# Mutating an antibody Fv against a DC-UbP/UBTD2 N-terminal domain protein

The target is a DC-UbP/UBTD2 N-terminal domain-containing protein from Rhynchospora, and the sequence used here may be just one domain of it. The site is a mostly helical surface mixing acidic, aromatic and other hydrophobic side chains, with a little strand and loop alongside.

Target sequence: MGCAGSTPSGAEETPKKLRKPKPWKHTEAITVEQLRQMRDEFWDTSPHYGGRKEIWDALKAATEADLSLAQAIIDSAGIIVSNPDLSLCYDALGNKYELPKFVLSEPTNLIRDS

Starting Fv: VH: QVQLVQSGAEVKKPGSSVKVSCKASGGSVYNQAISWVRQAPGQGLEWMGWINALFLMKNYAQKFQGRVIITADESSNTAYMELNSLKSEDTAVYYCAKGLKKRSSSGKISPTFAADIWGQGTMVTVSS VL: DIVLTQTPLSLPVSLGDQASISCRSSQSLLDSDGDTLLHWYLQKPGQSPKLLIYKVSNRDSGVPDRFSGSGSGTDFTLKISRVEAEDLGVYFCSQSAQSPIVTFGAGTKLELK

Structure prediction before any mutation:
């Protein structure tokens, strides 16, 4: 039995597979520079209000990576994904990490340089 | 310039709840850290909590945990503070206030939690 | 929580006097970014508090230069170089170094002799 090593629970132990956030529209059109400033402020301030710095850093890296790399980052950091788009996550200590849409993806009404 | 206008005075019985509104103009309530501070008659200032709705963050002072709910509604550009299970000791003027944003010494944009814009205050009287 | 102790609690003055108000904290107000998060407010009778000074020594917009703040560590001072009638009221220090917790001193009433 021991060497079977099998955990016969049959429970799926895979982390949730990540998926791209659904498209969204910001309440007002904003520029690329405004979005960058909003994101910088969010990542600068979020560790002050709770959670662990290393988990915040992993989440930032995951939001900037493609899905396959993001999945690897999330799995290696031991982040518990509640929402597959990364909008709601937890760490092993039970700390909650909530990510707003503007860090997860660009809004459909983003104003780009001409 | 952001301005904050609060709802009118309220008289409440012990055990009831109050919900004070704080409407912003000249800026979005969502883009600002909004704090709630109260002042009992003849007393000092007491911080109750704050919300940054855009960043999905809020915190309450431990004294009010379980009794206070702070929210913001983007469509009406209004923040709210609800205080439940009122006691006579909750008789106070309740203020909403906007937090000041400044760059830190390290160059990061950091909230200072200094409140640079205040609402006019809402008197809540809890009489037994 | 960090306790702020203001002295004096009442400060009688004549117009034109220099006034000095002390705020002492139970622990350092230096944050991880190297800022000292001690702020000063004035509340005139029947009015909301008004920010005067943030981060020890920075005057808020529109605050006259007769107001100055100083201090470090746990000891802080607000000075008014020449008191005017519009300066009368209650002065509060406040800290935000224990993020996200905010506390206030008990206040110092600046009043005419």
């Amino acid at each position: 039995m021991g060497c079977a090593g099998s955990t016969p629970s049959g429970a799926e132990e895979t982390p949730k597979k990540l998926r791209k956030p659904k498209p969204w529209k910001h309440t007002e059109a904003i520029t690329v520079e405004q979005l960058r400033q909003m994101r910088d402020e969010f990542w600068d301030t979020s560790p002050h209000y709770g959670g662990r710095k290393e988990i915040w850093d992993a989440l930032k890296a995951a939001t900037e990576a493609d899905l396959s790399l993001a999945q690897a980052i999330i799995d290696s950091a031991g982040i518990i994904v509640s929402n597959p788009d990364l909008s709601l996550c937890y760490d092993a200590l039970g700390n909650k990490y909530e990510l707003p849409k503007f860090v997860l993806s660009e809004p459909t009404n983003l104003i780009r340089d001409s | 310039q952001v301005q904050l206008v609060q709802s009118g005075a309220e008289v409440k019985k012990p055990g009831s709840s109050v919900k004070v509104s704080c409407k912003a103009s000249g800026g979005s309530v969502y883009n600002q850290a909004i704090s709630w501070v109260r002042q009992a008659p003849g007393q000092g200032l007491e911080w109750m909590g704050w919300i940054n709705a855009l960043f999905l963050m809020k915190n309450y002072a431990q004294k009010f945990q379980g009794r206070v709910i702070i929210t913001a509604d983007e469509s009406s550009n209004t923040a709210y503070m609800e205080l439940n299970s009122l006691k006579s000791e909750d008789t106070a003027v309740y203020y909403c206030a906007k937090g000041l944003k400044k760059r830190s010494s390290s160059g990061k944009i950091s909230p200072t939690f200094a409140a640079d814009i205040w609402g006019q205050g809402t008197m809540v009287t809890v009489s037994s | 929580d960090i306790v702020l102790t203001q002295t004096p609690l009442s400060l009688p003055v004549s117009l034109g006097d220099q006034a000095s108000i002390s705020c002492r904290s139970s622990q350092s107000l230096l944050d991880s970014d190297g800022d000292t998060l001690l702020h000063w407010y004035l509340q005139k009778p029947g009015q909301s508090p008004k920010l005067l000074i943030y981060k020890v020594s920075n005057r808020d917009s529109g605050v006259p230069d007769r107001f100055s703040g100083s201090g470090s560590g746990t000891d802080f001072t607000l000075k008014i170089s020449r008191v005017e009638a519009e300066d009368l009221g209650v002065y509060f220090c406040s800290q935000s170094a224990q993020s996200p917790i905010v506390t206030f001193g008990a206040g110092t009433k600046l009043e005419l002799k």

HC and LC denote the antibody's heavy and light chains, and residues without either label belong to the target. Numbering runs sequentially along each chain. All structures and binding effects here are model predictions, so experiments could tell a different story.

At the start, HC CDR-H2 lies against Met38, Phe42, Phe102 and their neighbours, while HC CDR-H3 runs along Glu41, Asp44 and Thr45. Each variant is built on and compared with the working design, meaning the best one so far.

## HC F55I

This mutation is predicted to be severely damaging. HC Phe55, in CDR-H2, rests against Glu41, Phe42 and Phe102. With isoleucine there, the complex has no reliable modelled arrangement, so new contacts cannot be described. A short, β-branched side chain is plausibly a poor substitute for a flat ring beside two target aromatics. The starting Fv remains the working design.

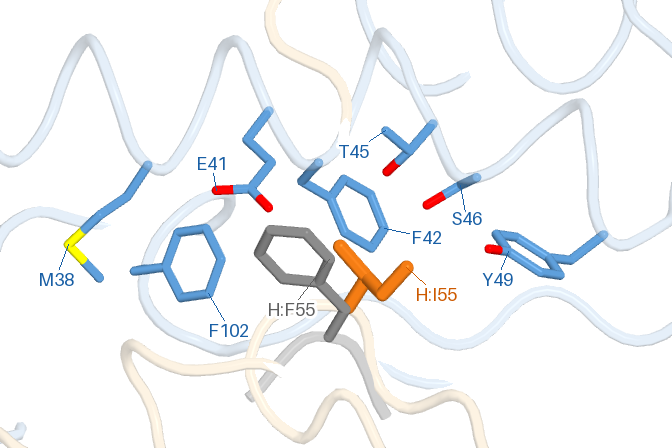
HC F55I near Glu41, Phe42 and Phe102, with the old side chain in gray, the new one in orange and target residues in blue. In every panel, a dashed line is a polar contact in that particular model; a bond that most other predictions lack is treated as absent in the text.

## HC I109N

Asparagine at this CDR-H3 position is predicted to be advantageous. HC Ile109 lies against Glu41 and makes a backbone hydrogen bond to Asp44. HC Asn109 preserves both interactions, fits against Asp44 and adds a side-chain hydrogen bond to it. HC Phe113 also comes into contact with His48.

An amide can donate a hydrogen bond to a carboxylate, so it probably suits this acidic patch better than pure hydrocarbon does. The variant becomes the working design.

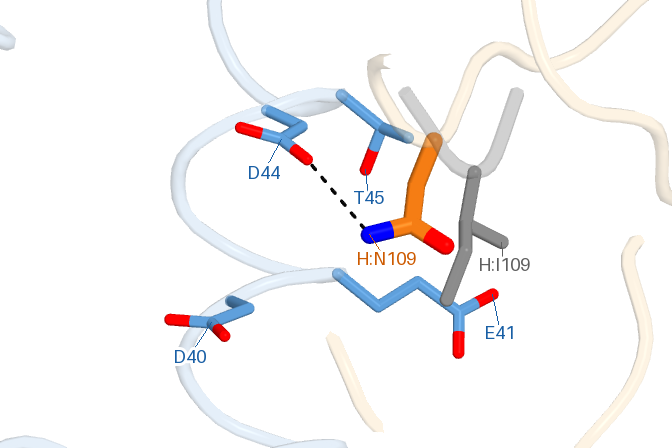
HC I109N beside Asp40, Glu41, Asp44 and Thr45.

## HC L54I

The swap is predicted to be damaging. HC Leu54, in CDR-H2, touches both Met38 and Phe102, whereas isoleucine reaches only Phe102. The two side chains are isomers, which suggests a problem of shape: branching closer to the backbone changes where the hydrophobic bulk sits. Leucine stays.

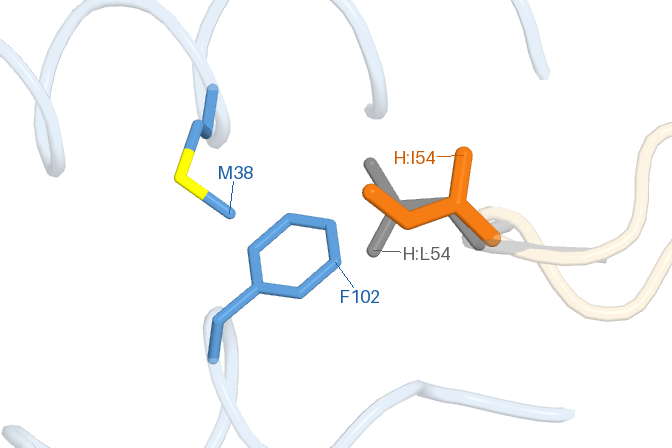
HC L54I next to Met38 and Phe102.

## HC L54F

Phenylalanine at the same position is also predicted to be damaging. It meets Met38 and Phe102 just as leucine does, so the contacts alone do not explain the result. The larger, more rigid ring may simply fit less comfortably. The working design is unchanged.

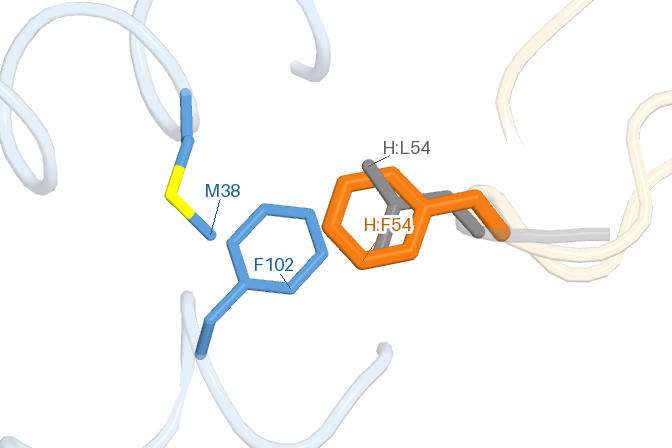
HC L54F with Met38 and Phe102.

## HC F55L

The predicted effect of leucine here is strongly damaging. HC Leu55 still touches Phe42 and picks up Thr45, but gives up phenylalanine's contacts with Glu41 and Phe102. Since both aliphatic replacements fare badly, hydrophobicity alone seems insufficient, and the ring's breadth is probably what lets it span the two target phenylalanines. HC Phe55 is retained.

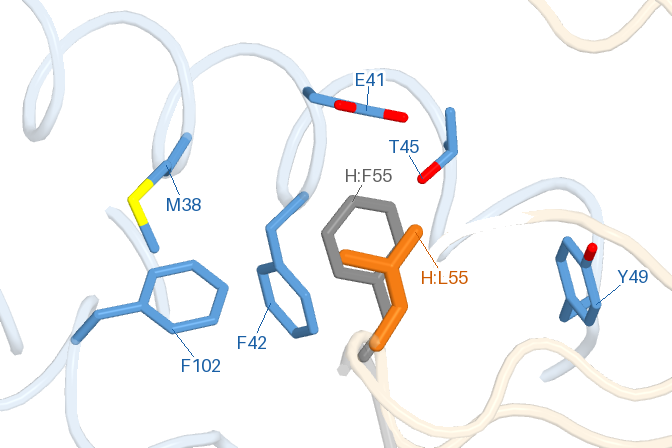
HC F55L among Glu41, Phe42, Thr45 and Phe102.

## HC P111L

This CDR-H3 mutation is predicted to be tolerated, with no clear gain or loss. HC Pro111 sits against Thr45 and His48, and leucine keeps Thr45 while exchanging His48 for Tyr49. That looks like an even trade, and it suggests the loop can manage without proline's backbone restraint. The variant is not carried forward.

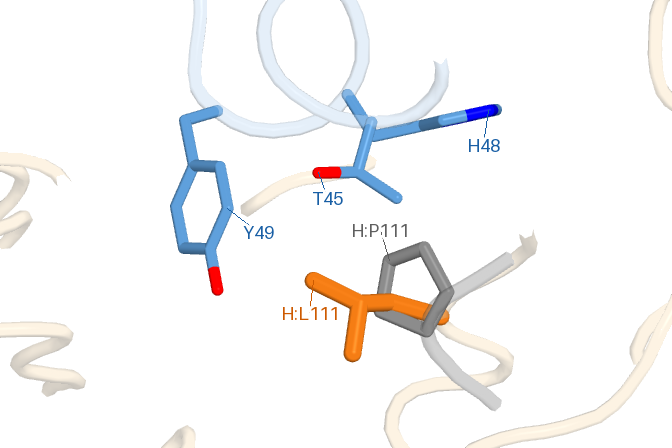
HC P111L facing Thr45, His48 and Tyr49.

## HC A33D/P111I

Together, these mutations are predicted to be advantageous. In CDR-H1, HC Ala33 only grazes Tyr49, while aspartate lies against it and forms a hydrogen bond. A carboxylate is a natural acceptor for a tyrosine hydroxyl. HC Ile111 contacts Thr45 and Tyr49 in place of proline's Thr45 and His48, and HC Phe113 loses touch with His48.

Leucine at HC 111 makes the same exchange without a predicted benefit, which hints that the aspartate matters. Neither mutation is tested alone, though, so the credit belongs to the pair. Both enter the working design.

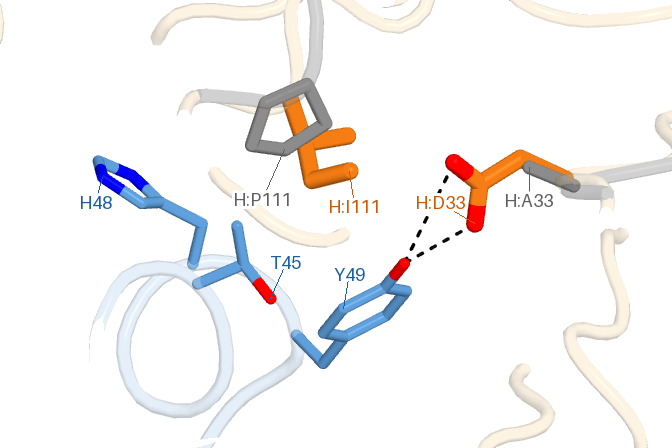
HC A33D/P111I around Thr45, His48 and Tyr49.

## HC K108L

Replacing this CDR-H3 lysine is predicted to be highly damaging. Both lysine and leucine lie against Asp44, so the contacts offer no direct explanation. Electrostatics is a reasonable guess: a positive charge near Asp40, Glu41 and Asp44 can help even without a defined salt bridge, and leucine has no charge to offer. The working design keeps HC Lys108.

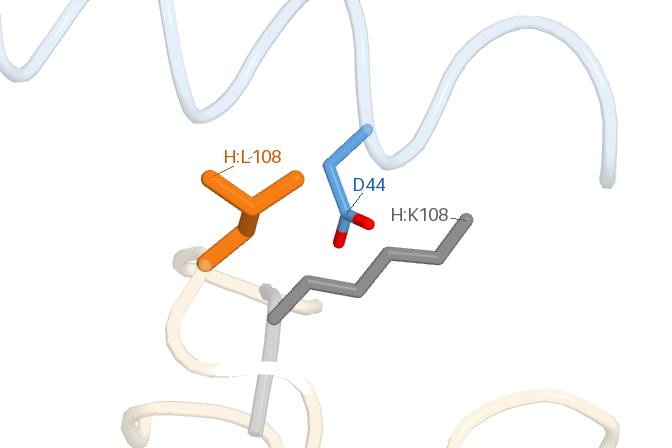
HC K108L alongside Asp44.

## LC D60F

The mutation is predicted to be tolerated and essentially neutral. LC position 60, in CDR-L2, makes no consistent contact with the target as either aspartate or phenylalanine. Its distance from the site probably explains why such a large chemical change matters so little. It is not adopted.

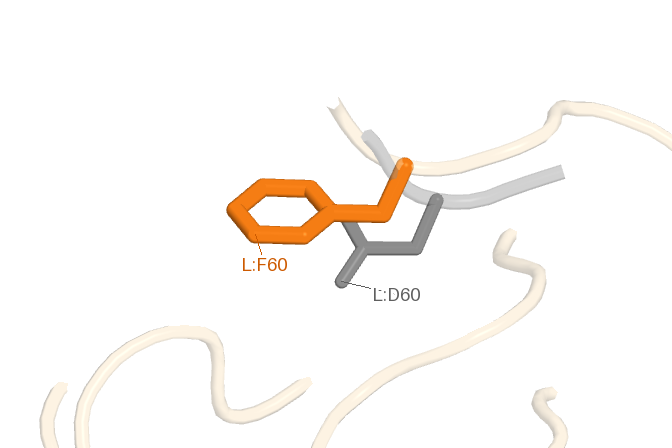
LC D60F, with no target residue close enough to be drawn.

## HC F113A

Trimming this CDR-H3 side chain is predicted to be advantageous. HC Phe113 rests on Tyr49, while alanine has no lasting contact with the target. Around it, HC Trp50 and HC Ile111 both gain contact with His48. Meanwhile, HC Phe55 loses a contact with Tyr49, and LC Asp33 (distinct from HC Asp33) loses a hydrogen bond to His48.

One reading is that the bulky ring crowds this corner, and removing it lets its neighbours settle around His48. A side chain that touches the target is not necessarily helping. This variant becomes the working design.

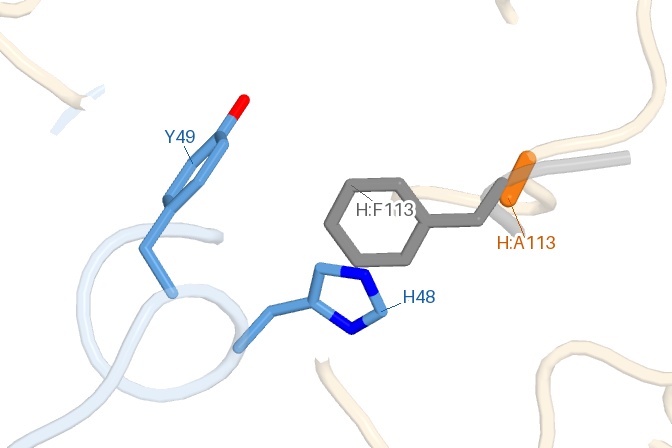
HC F113A near His48 and Tyr49.

## HC N109S with LC S99I

This combination is predicted to be damaging. HC Ser109 keeps the contacts with Glu41 and Asp44 and the backbone hydrogen bond, but lacks asparagine's side-chain bond to Asp44. In CDR-L3, LC Ser99 nestles against His48 and hydrogen bonds to both its backbone and its side chain. Isoleucine has no hydroxyl and merely brushes that residue.

HC Asp33 and HC Asn52 also stop packing against Tyr49, and HC Trp50 loses His48. Polar interactions disappear at both mutated positions, so the blame cannot be assigned to either one. Neither mutation is kept.

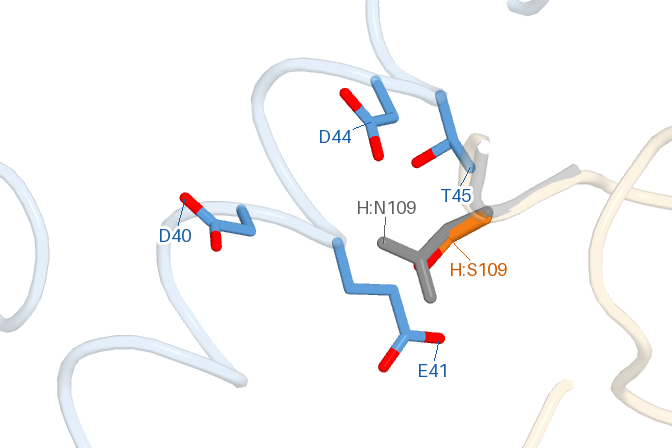
HC N109S with Asp40, Glu41, Asp44 and Thr45.

## HC L54D

Aspartate here is predicted to be very damaging. In the current working design, HC Leu54 leans on Phe102, whereas aspartate makes only glancing contact with Pro100 and Phe102. Farther away, HC Asp33 no longer packs against Tyr49, nor HC Trp50 against His48.

A carboxylate is costly to strip of water and probably gets little in return from this nonpolar patch. Taken with isoleucine and phenylalanine, the result suggests that both hydrophobicity and shape count at HC 54. Leucine stays.

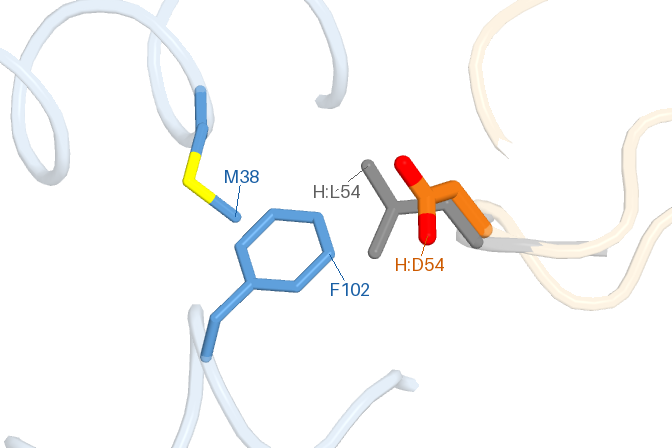
HC L54D close to Met38 and Phe102.

## LC S96P/S99E

These CDR-L3 mutations are jointly predicted to be damaging. LC Ser96 only skims His48, and proline makes no persistent target contact. LC Glu99 gives up serine's hydrogen bonds and close fit with His48, leaving marginal contact with Pro47 and Gly50. HC Lys101 gains packing against Glu41, but HC Trp50 loses His48.

Both variants that replace LC Ser99 fare worse, consistent with a small hydroxyl suiting this spot. Each carries another mutation, however, and here proline could also distort the loop. Both serines remain.

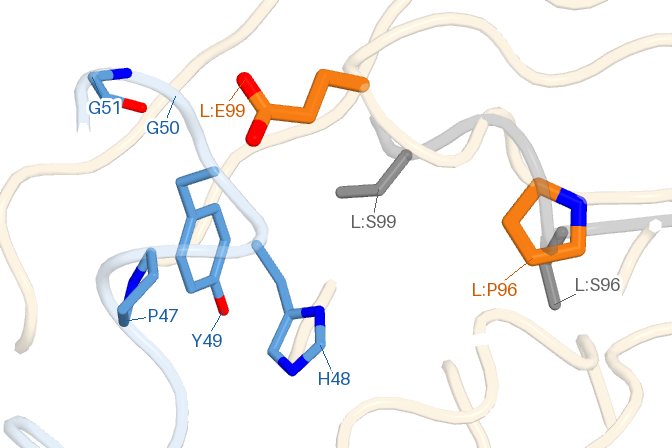
LC S96P/S99E by Pro47, His48, Tyr49 and Gly50.

## HC L56I/I111P

The predicted outcome for this pair is damaging. At HC 56, in CDR-H2, isoleucine touches Glu98 and Pro100 just as leucine does. Restoring proline at HC 111 preserves contact with His48 and Tyr49 but drops Thr45. HC Asp33 loses both its hydrogen bond and its packing with Tyr49, and HC Trp50 loses His48.

The visible losses cluster near HC 111, suggesting that isoleucine there helps organize the surrounding contacts, though a cost from HC L56I cannot be excluded. The working design stands.

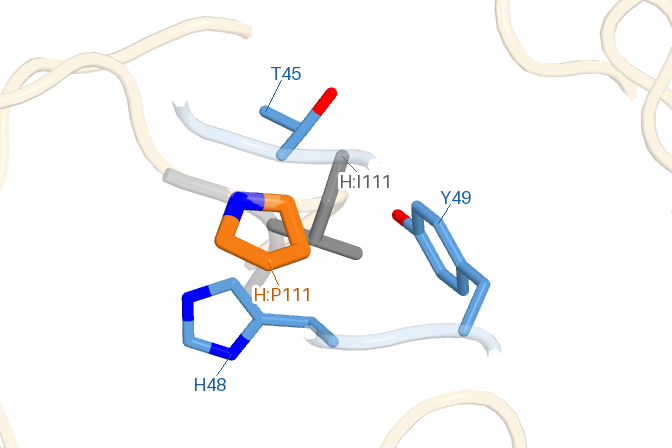
HC I111P with Thr45, His48 and Tyr49.

## HC M57T

Threonine at this CDR-H2 position is predicted to be severely damaging. HC Met57 reaches Phe42, Ser46, Tyr49 and Trp56, while threonine hardly reaches even Tyr49. HC Asn59 loses its hydrogen bond to the Tyr49 backbone, and HC Trp50 and LC Ser99 no longer pack against His48, although HC Lys101 gains packing with Glu41.

Methionine's long, flexible side chain seems well suited to this aromatic-lined space, which a short, polar, branched one probably leaves unfilled. HC Met57 is retained.

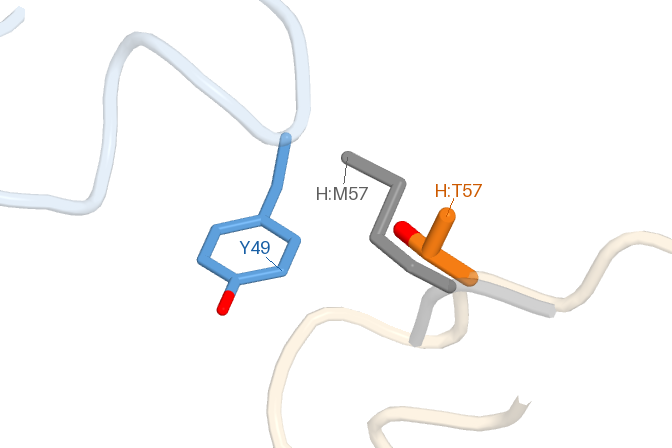
HC M57T near Tyr49, with the old binder laid onto the new pose.

## HC N109Y

Tyrosine is predicted to be tolerated, performing about as well as asparagine. It keeps the Glu41 and Asp44 contacts and the backbone hydrogen bond, loses the side-chain bond to Asp44, and extends to Asp40. HC Asp33 stops packing against Tyr49, and HC Trp50 against His48.

The broader contact may offset those losses, so asparagine's side-chain bond appears to be only one way of suiting this patch. With no clear gain, HC Asn109 stays.

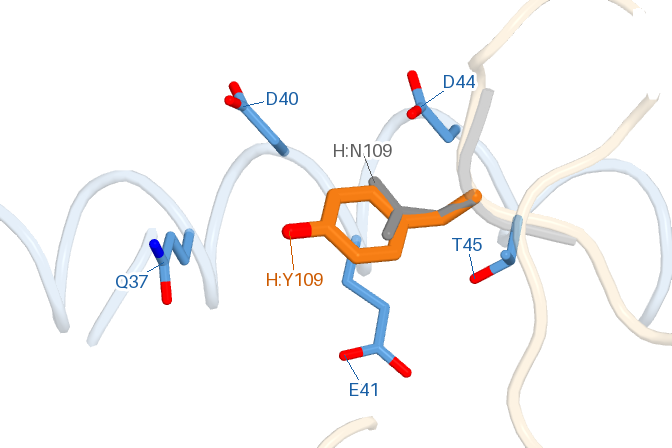
HC N109Y beside Gln37, Asp40, Glu41, Asp44 and Thr45.

## The resulting design

The best design overall carries HC A33D/I109N/P111I/F113A with an unchanged LC. It is predicted to be far better than the starting Fv, and its interface is modelled with confidence.

Final Fv: VH: QVQLVQSGAEVKKPGSSVKVSCKASGGSVYNQDISWVRQAPGQGLEWMGWINALFLMKNYAQKFQGRVIITADESSNTAYMELNSLKSEDTAVYYCAKGLKKRSSSGKNSITAAADIWGQGTMVTVSS VL: DIVLTQTPLSLPVSLGDQASISCRSSQSLLDSDGDTLLHWYLQKPGQSPKLLIYKVSNRDSGVPDRFSGSGSGTDFTLKISRVEAEDLGVYFCSQSAQSPIVTFGAGTKLELK

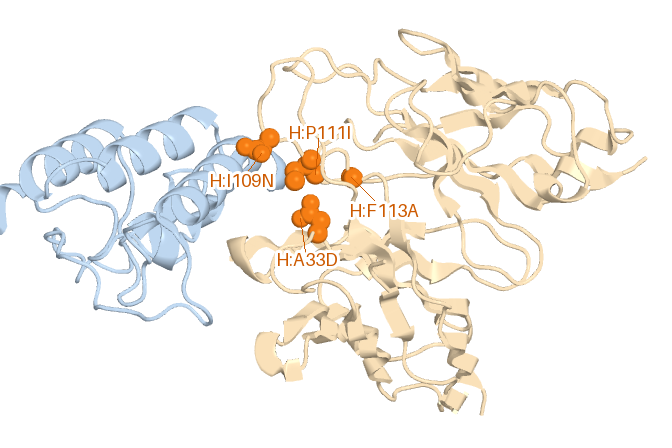
The whole final complex, with the target in pale blue, the binder in pale orange and side chains that differ from the start as orange spheres.

## What this target wants from a binder

On the hydrophobic face, the predictions favor an aromatic ring at HC 55 spanning Phe42 and Phe102, a long, flexible methionine at HC 57 reaching toward Trp56, and leucine at HC 54 against Phe102. Every replacement tried at these positions is predicted to be damaging, even the conservative ones.

Along the acidic helix, they favor lysine at HC 108 and asparagine or tyrosine at HC 109, with a backbone hydrogen bond to Asp44. HC Lys101 supplies a salt bridge to Glu41, though it is never varied.

Around His48 and Tyr49, they favor HC Asp33 paired with HC Ile111, and a small residue at HC 113. LC Ser99 looks worth keeping as a hydrogen-bonding partner for His48, although that evidence comes only from double mutants.

The changes to avoid, on these predictions, are shortening HC 57, removing the ring at HC 55, putting a carboxylate at HC 54, replacing the charge at HC 108 with hydrocarbon, and crowding His48 and Tyr49 with a bulky ring at HC 113.